# Tuning a minibinder against a PqqD family protein

The target is a PqqD family protein: MLAMKIEISDEVLFQEVSGETVLLDLASEQYFGLDAVGTRVWQLLGAGASAEAVVETLLEEYEVEREQLAADIDELLGRLAEAGLIRIVDEAGD

The starting minibinder is: SSMKLSEEEQKELRKAAYELKKEMIKKGVSPEDAGYVRLDMLALIHKYGEGNEEFLKEAFEMLEEYKKKLKQ

Predicted structure:
């Protein structure tokens, strides 16, 4: 289960525009865009939600199959971590 | 008529926004404040990259206004 702790980088600036999000990483000077669903994920992470909590919340907000949503969220979180915008912390020790 | 910024126009605007951020930092603006100015430009490009030439003009005018403020 996705009980991983997620921390947003202190060096990322973001702004919502038309229900989507533009992100700017001050450390790398790279920018990123999130669509409507990704924007909602970002908001939940900023509020301290775990990956599991993000999935559970979005299941309440969208008509989507759990398995598909969980896979999409997992992929998005992986891309955000690869870009250095978040850090995924393993509850077991790292 | 195009409803979207060309790739070259988007590239040009992004470069101008980056250069503006660098100039702001050189003038003593904090990286965070300068970053938000750049982010404003990136947000406009995102919104209007689906194509409205009137908004292209707005983005370039905003950039020029920030540059003028830096010279003062």
């Amino acid at each position: 289960m996705l009980a991983m702790k997620i921390e947003i980088s202190d060096e990322v600036l973001f702004q919502e525009v038309s229900g989507e999000t533009v992100l700017l990483d001050l450390a790398s000077e790279q920018y990123f865009g999130l669509d409507a669903v990704g924007t909602r994920v970002w908001q939940l992470l900023g509020a301290g939600a775990s990956a599991e909590a993000v999935v559970e919340t979005l299941l309440e907000e969208y008509e989507v199959e759990r398995e598909q949503l969980a896979a999409d969220i997992d992929e998005l979180l992986g891309r955000l971590a690869e870009a250095g915008l978040i850090r995924i912390v393993d509850e077991a020790g790292d | 008529s195009s409803m979207k910024l060309s790739e070259e126009e988007q590239k040009e605007l992004r470069k101008a926004a980056y250069e503006l951020k660098k100039e702001m930092i050189k003038k003593g603006v904090s990286p965070e404040d300068a970053g938000y100015v750049r982010l404003d430009m990136l947000a406009l490009i995102h919104k209007y990259g689906e194509g409205n030439e009137e908004f292209l003009k707005e983005a370039f005018e905003m950039l020029e206004e920030y540059k003028k403020k830096l010279k003062q």

All structures and binding changes here are computed predictions, not laboratory measurements.

## The middle of helix 2 and its neighbours

In round 1, the L39F+D40V+L42D variant shows lower predicted binding than the starting design, our initial reference. Binder L39 rests against target L13, F14, Q15 and V22, binder D40 grazes target Q15, and binder L42 meets target Y31. The variant cannot be placed reliably, so explanations are inferences: phenylalanine may crowd the strand, and aspartate removes a nonpolar contact.

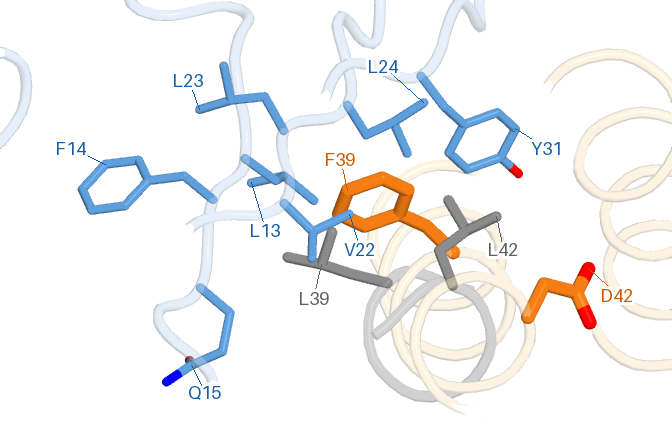
L39F+L42D near target L13, V22 and Y31, with old side chains gray, new ones orange and target residues blue. Each close-up shows one of several predicted models, with close polar atoms joined by dashes; the text follows the consensus of the predictions, so the two can differ.

Round 2, E32Q+L39Y+L42Y, is predicted to make a poorer binder. Binder E32 only brushes target L13 and L26, whereas both leucines lie against the strands. The new pose is uncertain, but tyrosines may be too bulky to replace them.

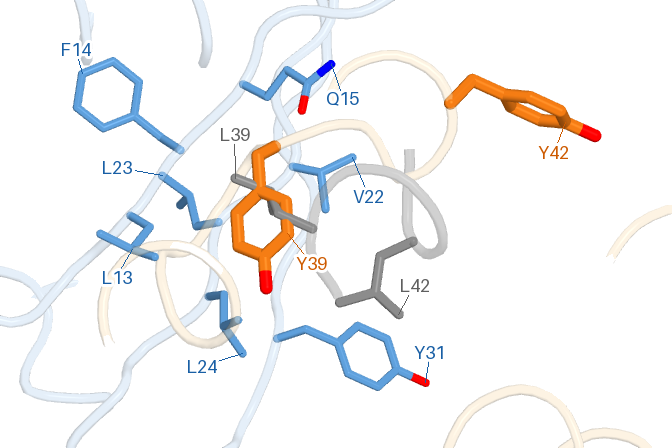
L39Y+L42Y overlaid on the reference pose, near target L13, V22 and Y31.

With R14M+K21V+L39Q in round 3, the complex is expected to be less stable. On helix 1, binder R14 leans on and hydrogen-bonds to target Y31, while binder K21 forms a salt bridge with target E29. No dependable pose emerges. Neither replacement can make those polar bonds, and glutamine at 39 may suit its largely nonpolar surroundings poorly.

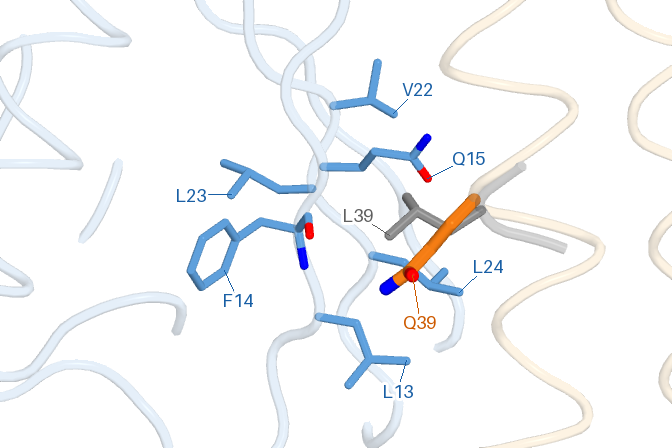
L39Q overlaid on the reference pose, near target L13, F14, Q15 and V22.

In round 4, P31L+L42D+H46V is predicted to weaken binding. Binder P31 skims target L26, while binder H46 touches target E20 and V22 and hydrogen-bonds to E20. The variant's contacts are unresolved, but valine cannot supply that bond, and aspartate again replaces a greasy side chain with a charge.

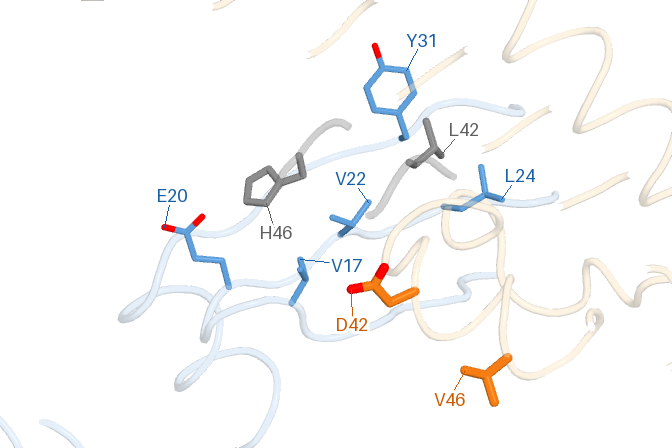
H46V+L42D overlaid on the reference pose, near target E20, V22 and Y31.

## Around target E29 and V17

The R14D+R38K+A43G variant of round 5 shows reduced computed binding. Binder R38 lies against target L24 and engages target E29 through both a salt bridge and a hydrogen bond to its backbone. Binder A43 touches target V17. Without a trustworthy pose, we can only suspect that lysine lacks arginine's bonding geometry, aspartate serves target Y31 poorly, or glycine loosens the helix.

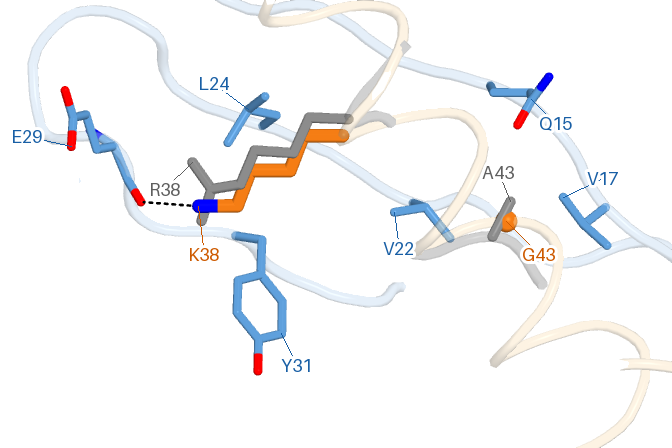
R38K+A43G near target V17, L24 and E29.

Round 6, R38L+H46I+K47Y, is expected to give a weaker binder. Binder K47 rests on target V17, presumably through its hydrocarbon stem. The variant has no settled placement, but its nonpolar side chains at 38 and 46 cannot hydrogen-bond to target E29 and E20, a plausible cost.

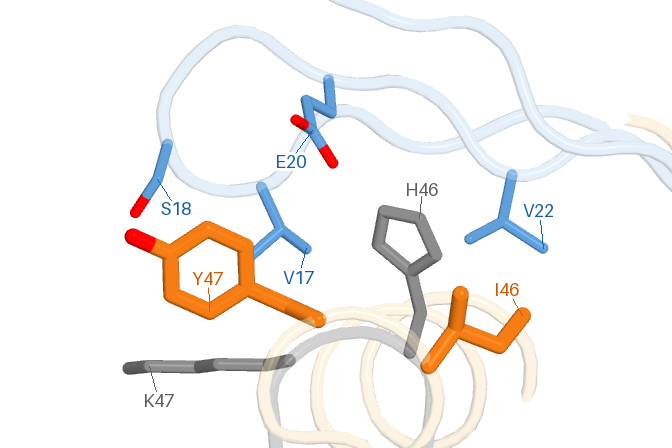
K47Y+H46I near target V17, E20 and V22.

Given K21R+R38N+K47R in round 7, the modelled complex is less stable. Its geometry is uncertain. Both lysine swaps preserve charge, so suspicion falls on asparagine, probably too short to span target L24 and E29, though the swaps are not tested separately.

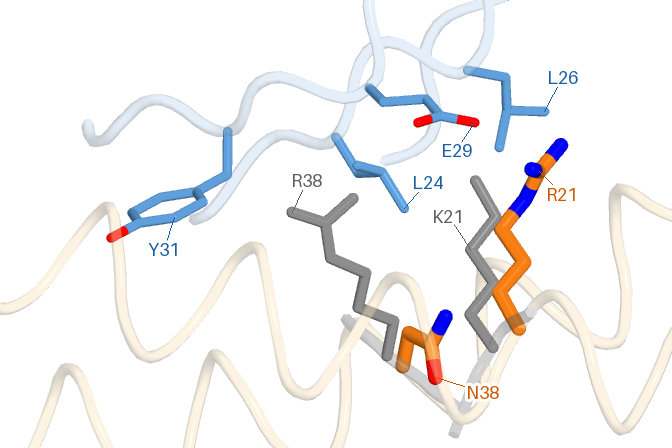
R38N+K21R near target L24 and E29.

In round 8, L39W+K47I is predicted to weaken binding, and yields no reliable pose. Isoleucine could in principle still cover target V17, while tryptophan may overfill the leucine's place between target L13 and V22.

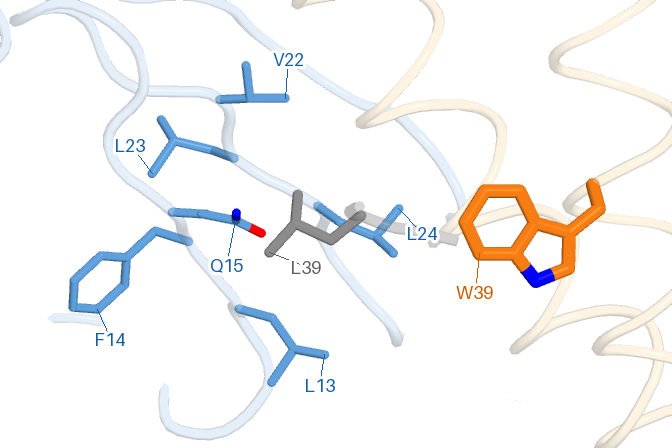
L39W overlaid on the reference pose, near target L13, F14, Q15 and V22.

The K21M+E50K variant of round 9 shows improved predicted binding and becomes the reference. Binder M21 lies against target E29 without the old salt bridge, and neighbouring binder K22 now forms one instead. Position 50 makes no lasting contact before or after, although reversing its charge may suit this acidic target. Either swap could be responsible.

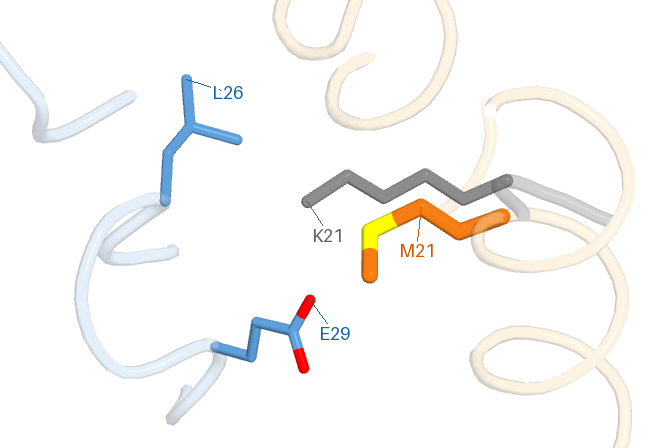
K21M near target L26 and E29.

## Along helix 2 and into helix 3

Round 10, E32K+L42A+H46M, is predicted to bind less well than the new reference. There, binder H46 touches target V17 as well as E20 and V22. The variant's placement is unclear, but methionine cannot replace histidine's hydrogen bond, and alanine offers target Y31 little surface.

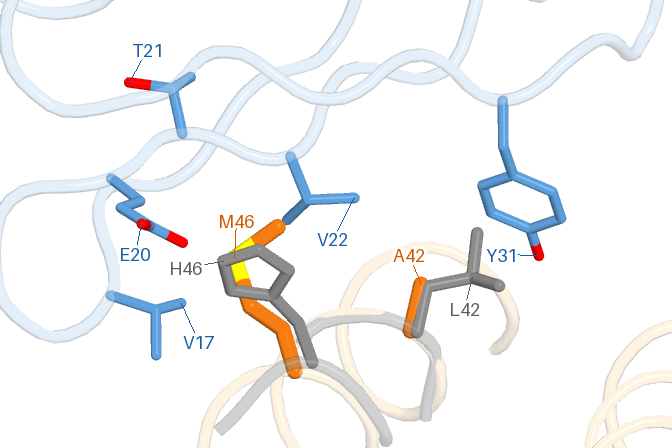
H46M+L42A near target V17, E20, V22 and Y31.

With E32S+R38K in round 11, the complex is expected to be far less stable, and no clear pose emerges. In this reference, binder R38 holds target L24 and the E29 backbone without a salt bridge. Since binder E32 is peripheral, the result suggests that arginine's shape and hydrogen bonding matter beyond its charge.

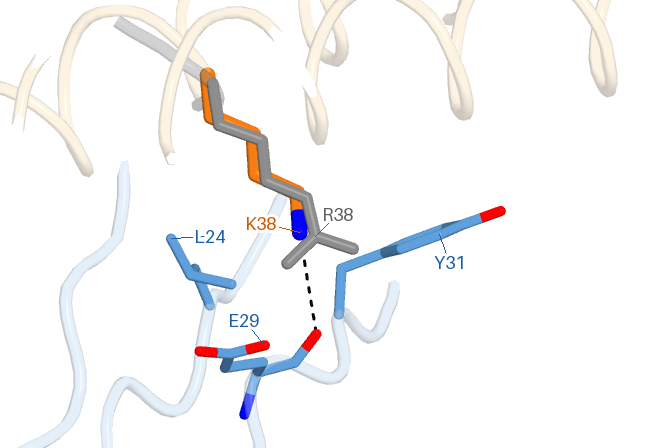
R38K near target L24, E29 and Y31.

In round 12, P31L+G35Y+R38D is predicted to weaken binding greatly. Binder G35 sits just within reach of target L13, L24 and L26. The new contacts are unknown, but tyrosine may crowd this gap, and aspartate may repel target E29.

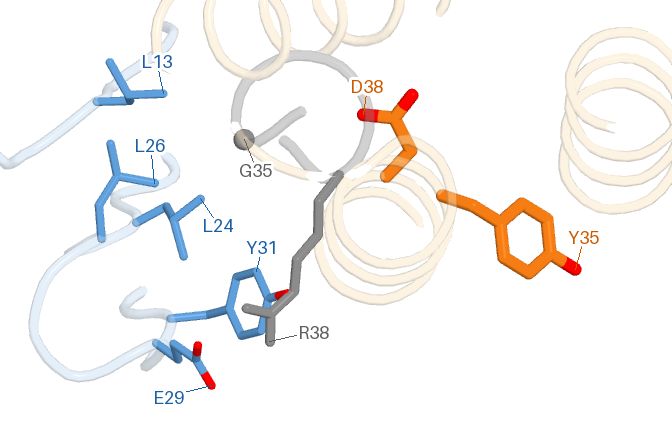
R38D+G35Y near target L13, L24, L26 and E29.

The P31E+L39A+A43G variant of round 13 shows sharply reduced computed binding and cannot be placed dependably. Binder P31 and A43 make only light contact in this reference. Trimming binder L39 probably leaves a hollow against target L13 and V22, while glycine may destabilize the helix.

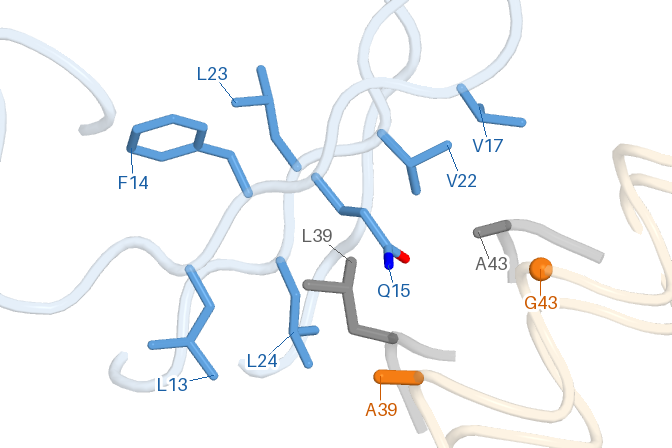
L39A+A43G overlaid on the reference pose, near target L13, V17 and V22.

Round 14, K47Q+F55A+F60L, gives a far better predicted binder, and all three swaps enter the reference. Binder Q47 keeps the contact with target V17. Binder D40 gains a hydrogen bond to target Q15, while binder H46 loses touch with V17. Positions 55 and 60, on helix 3, have no persistent target contact before or after. Shrinking them may resettle the helices, but the contacts do not readily explain so large a gain.

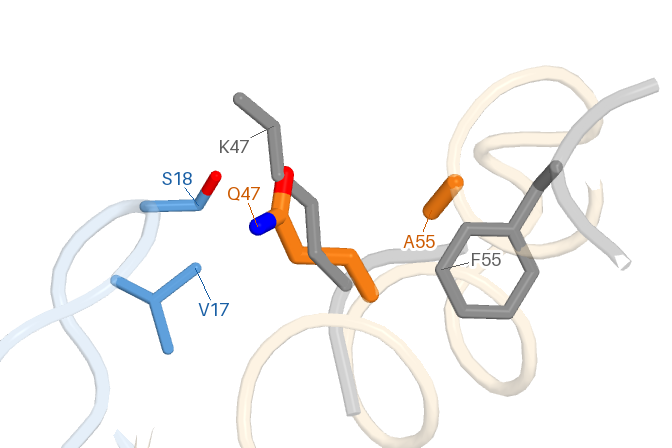
K47Q+F55A, with target V17 and S18.

## Around target L26 and Y31

Given G35Y+R38V+K50R in round 15, the modelled complex is far less stable. By now binder K50 forms a salt bridge with target E20, which arginine could in principle preserve. The pose is unresolved, but likelier costs are crowding near target L26 and valine's inability to bond to the target E29 backbone.

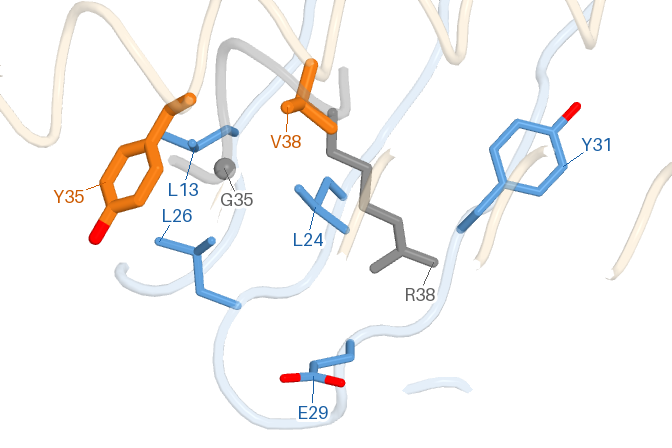
G35Y+R38V near target L24, L26 and E29.

In round 16, P31Y+G35F+Y36W is predicted to weaken binding greatly. Binder position 31 loses its light touch on target L26, yet binder F35 now presses on target L24, L26 and E29. Binder W36 retains the contact with target L13, and binder L39 adds target L24. These contacts do not explain the drop, though accommodating a ring at 35 may strain the fit.

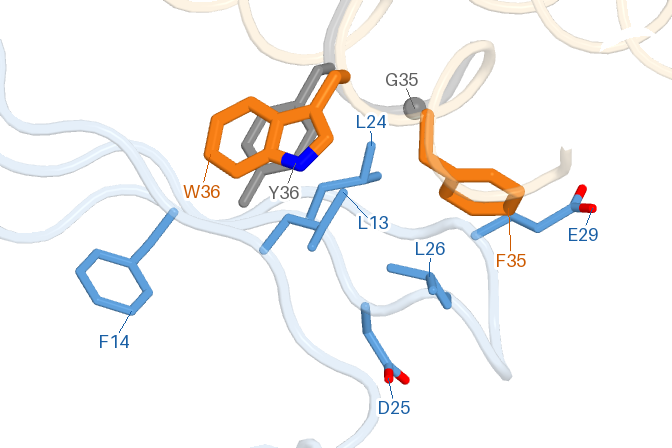
G35F+Y36W near target L13, L24, L26 and E29.

The Q10I+R14Y+Q47K variant of round 17 shows improved predicted binding and becomes the reference. Binder Y14 rests on target Y31 without arginine's hydrogen bond, so contact between rings may suffice. The restored binder K47 still meets target V17, which binder H46 also regains. Binder position 10 makes no consistent contact either way, and no swap can be credited alone.

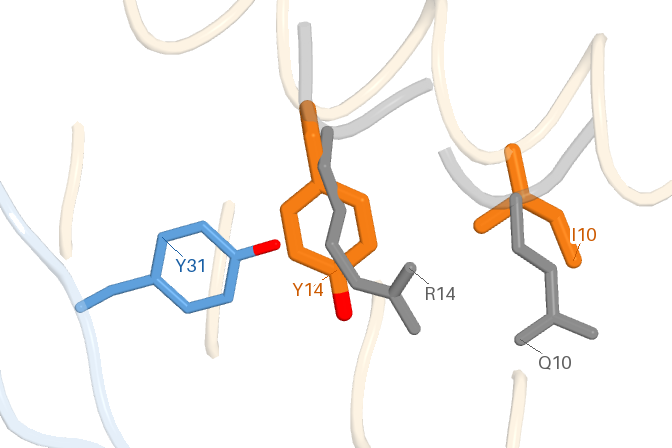
R14Y+Q10I, with target Y31.

## What the target wants

The best design carries Q10I+R14Y+K21M+E50K+F55A+F60L. It is predicted to bind far better than the start, with a confidently modelled interface.

Its sequence is: SSMKLSEEEIKELYKAAYELMKEMIKKGVSPEDAGYVRLDMLALIHKYGKGNEEALKEALEMLEEYKKKLKQ

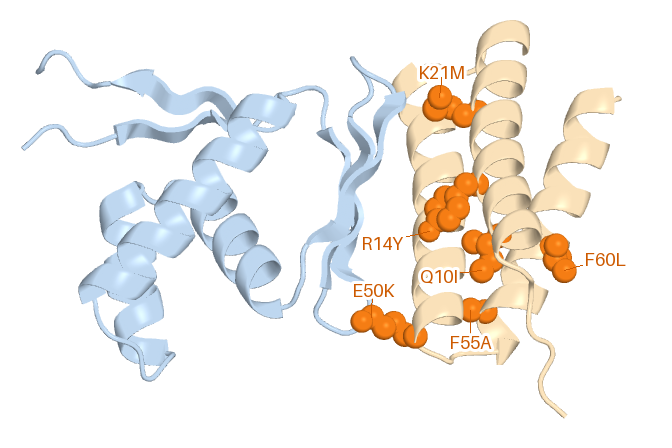
The whole final complex, with the target pale blue, the binder pale orange and side chains changed from the start as orange spheres.

Because swaps always come in groups, preferences at single positions remain inferences. On binder helix 2, the predictions favor arginine at 38 for target L24 and the E29 backbone, leucine at 39 for target L13, F14, Q15 and V22, leucine at 42 for target V22 and Y31, and histidine at 46 to hydrogen-bond to target E20.

Around that core, they favor aromatic binder residues: Y14 on target Y31, Y36 on target L13, and Y18 alongside the flexible M21 on target E29. Binder K22 and K50 pair with target E29 and E20 respectively, and binder D40 bonds to target Q15. Lysine or glutamine at 47 can cover target V17. Away from the interface, smaller side chains at 55 and 60 accompany the largest predicted gain.

The predictions disfavor designs that replace binder R38, even with lysine, that make L39 or L42 bulkier, smaller or polar, or that make H46 nonpolar. They also disfavor those with glycine at 43 or a ring at 35, even when the ring adds contacts.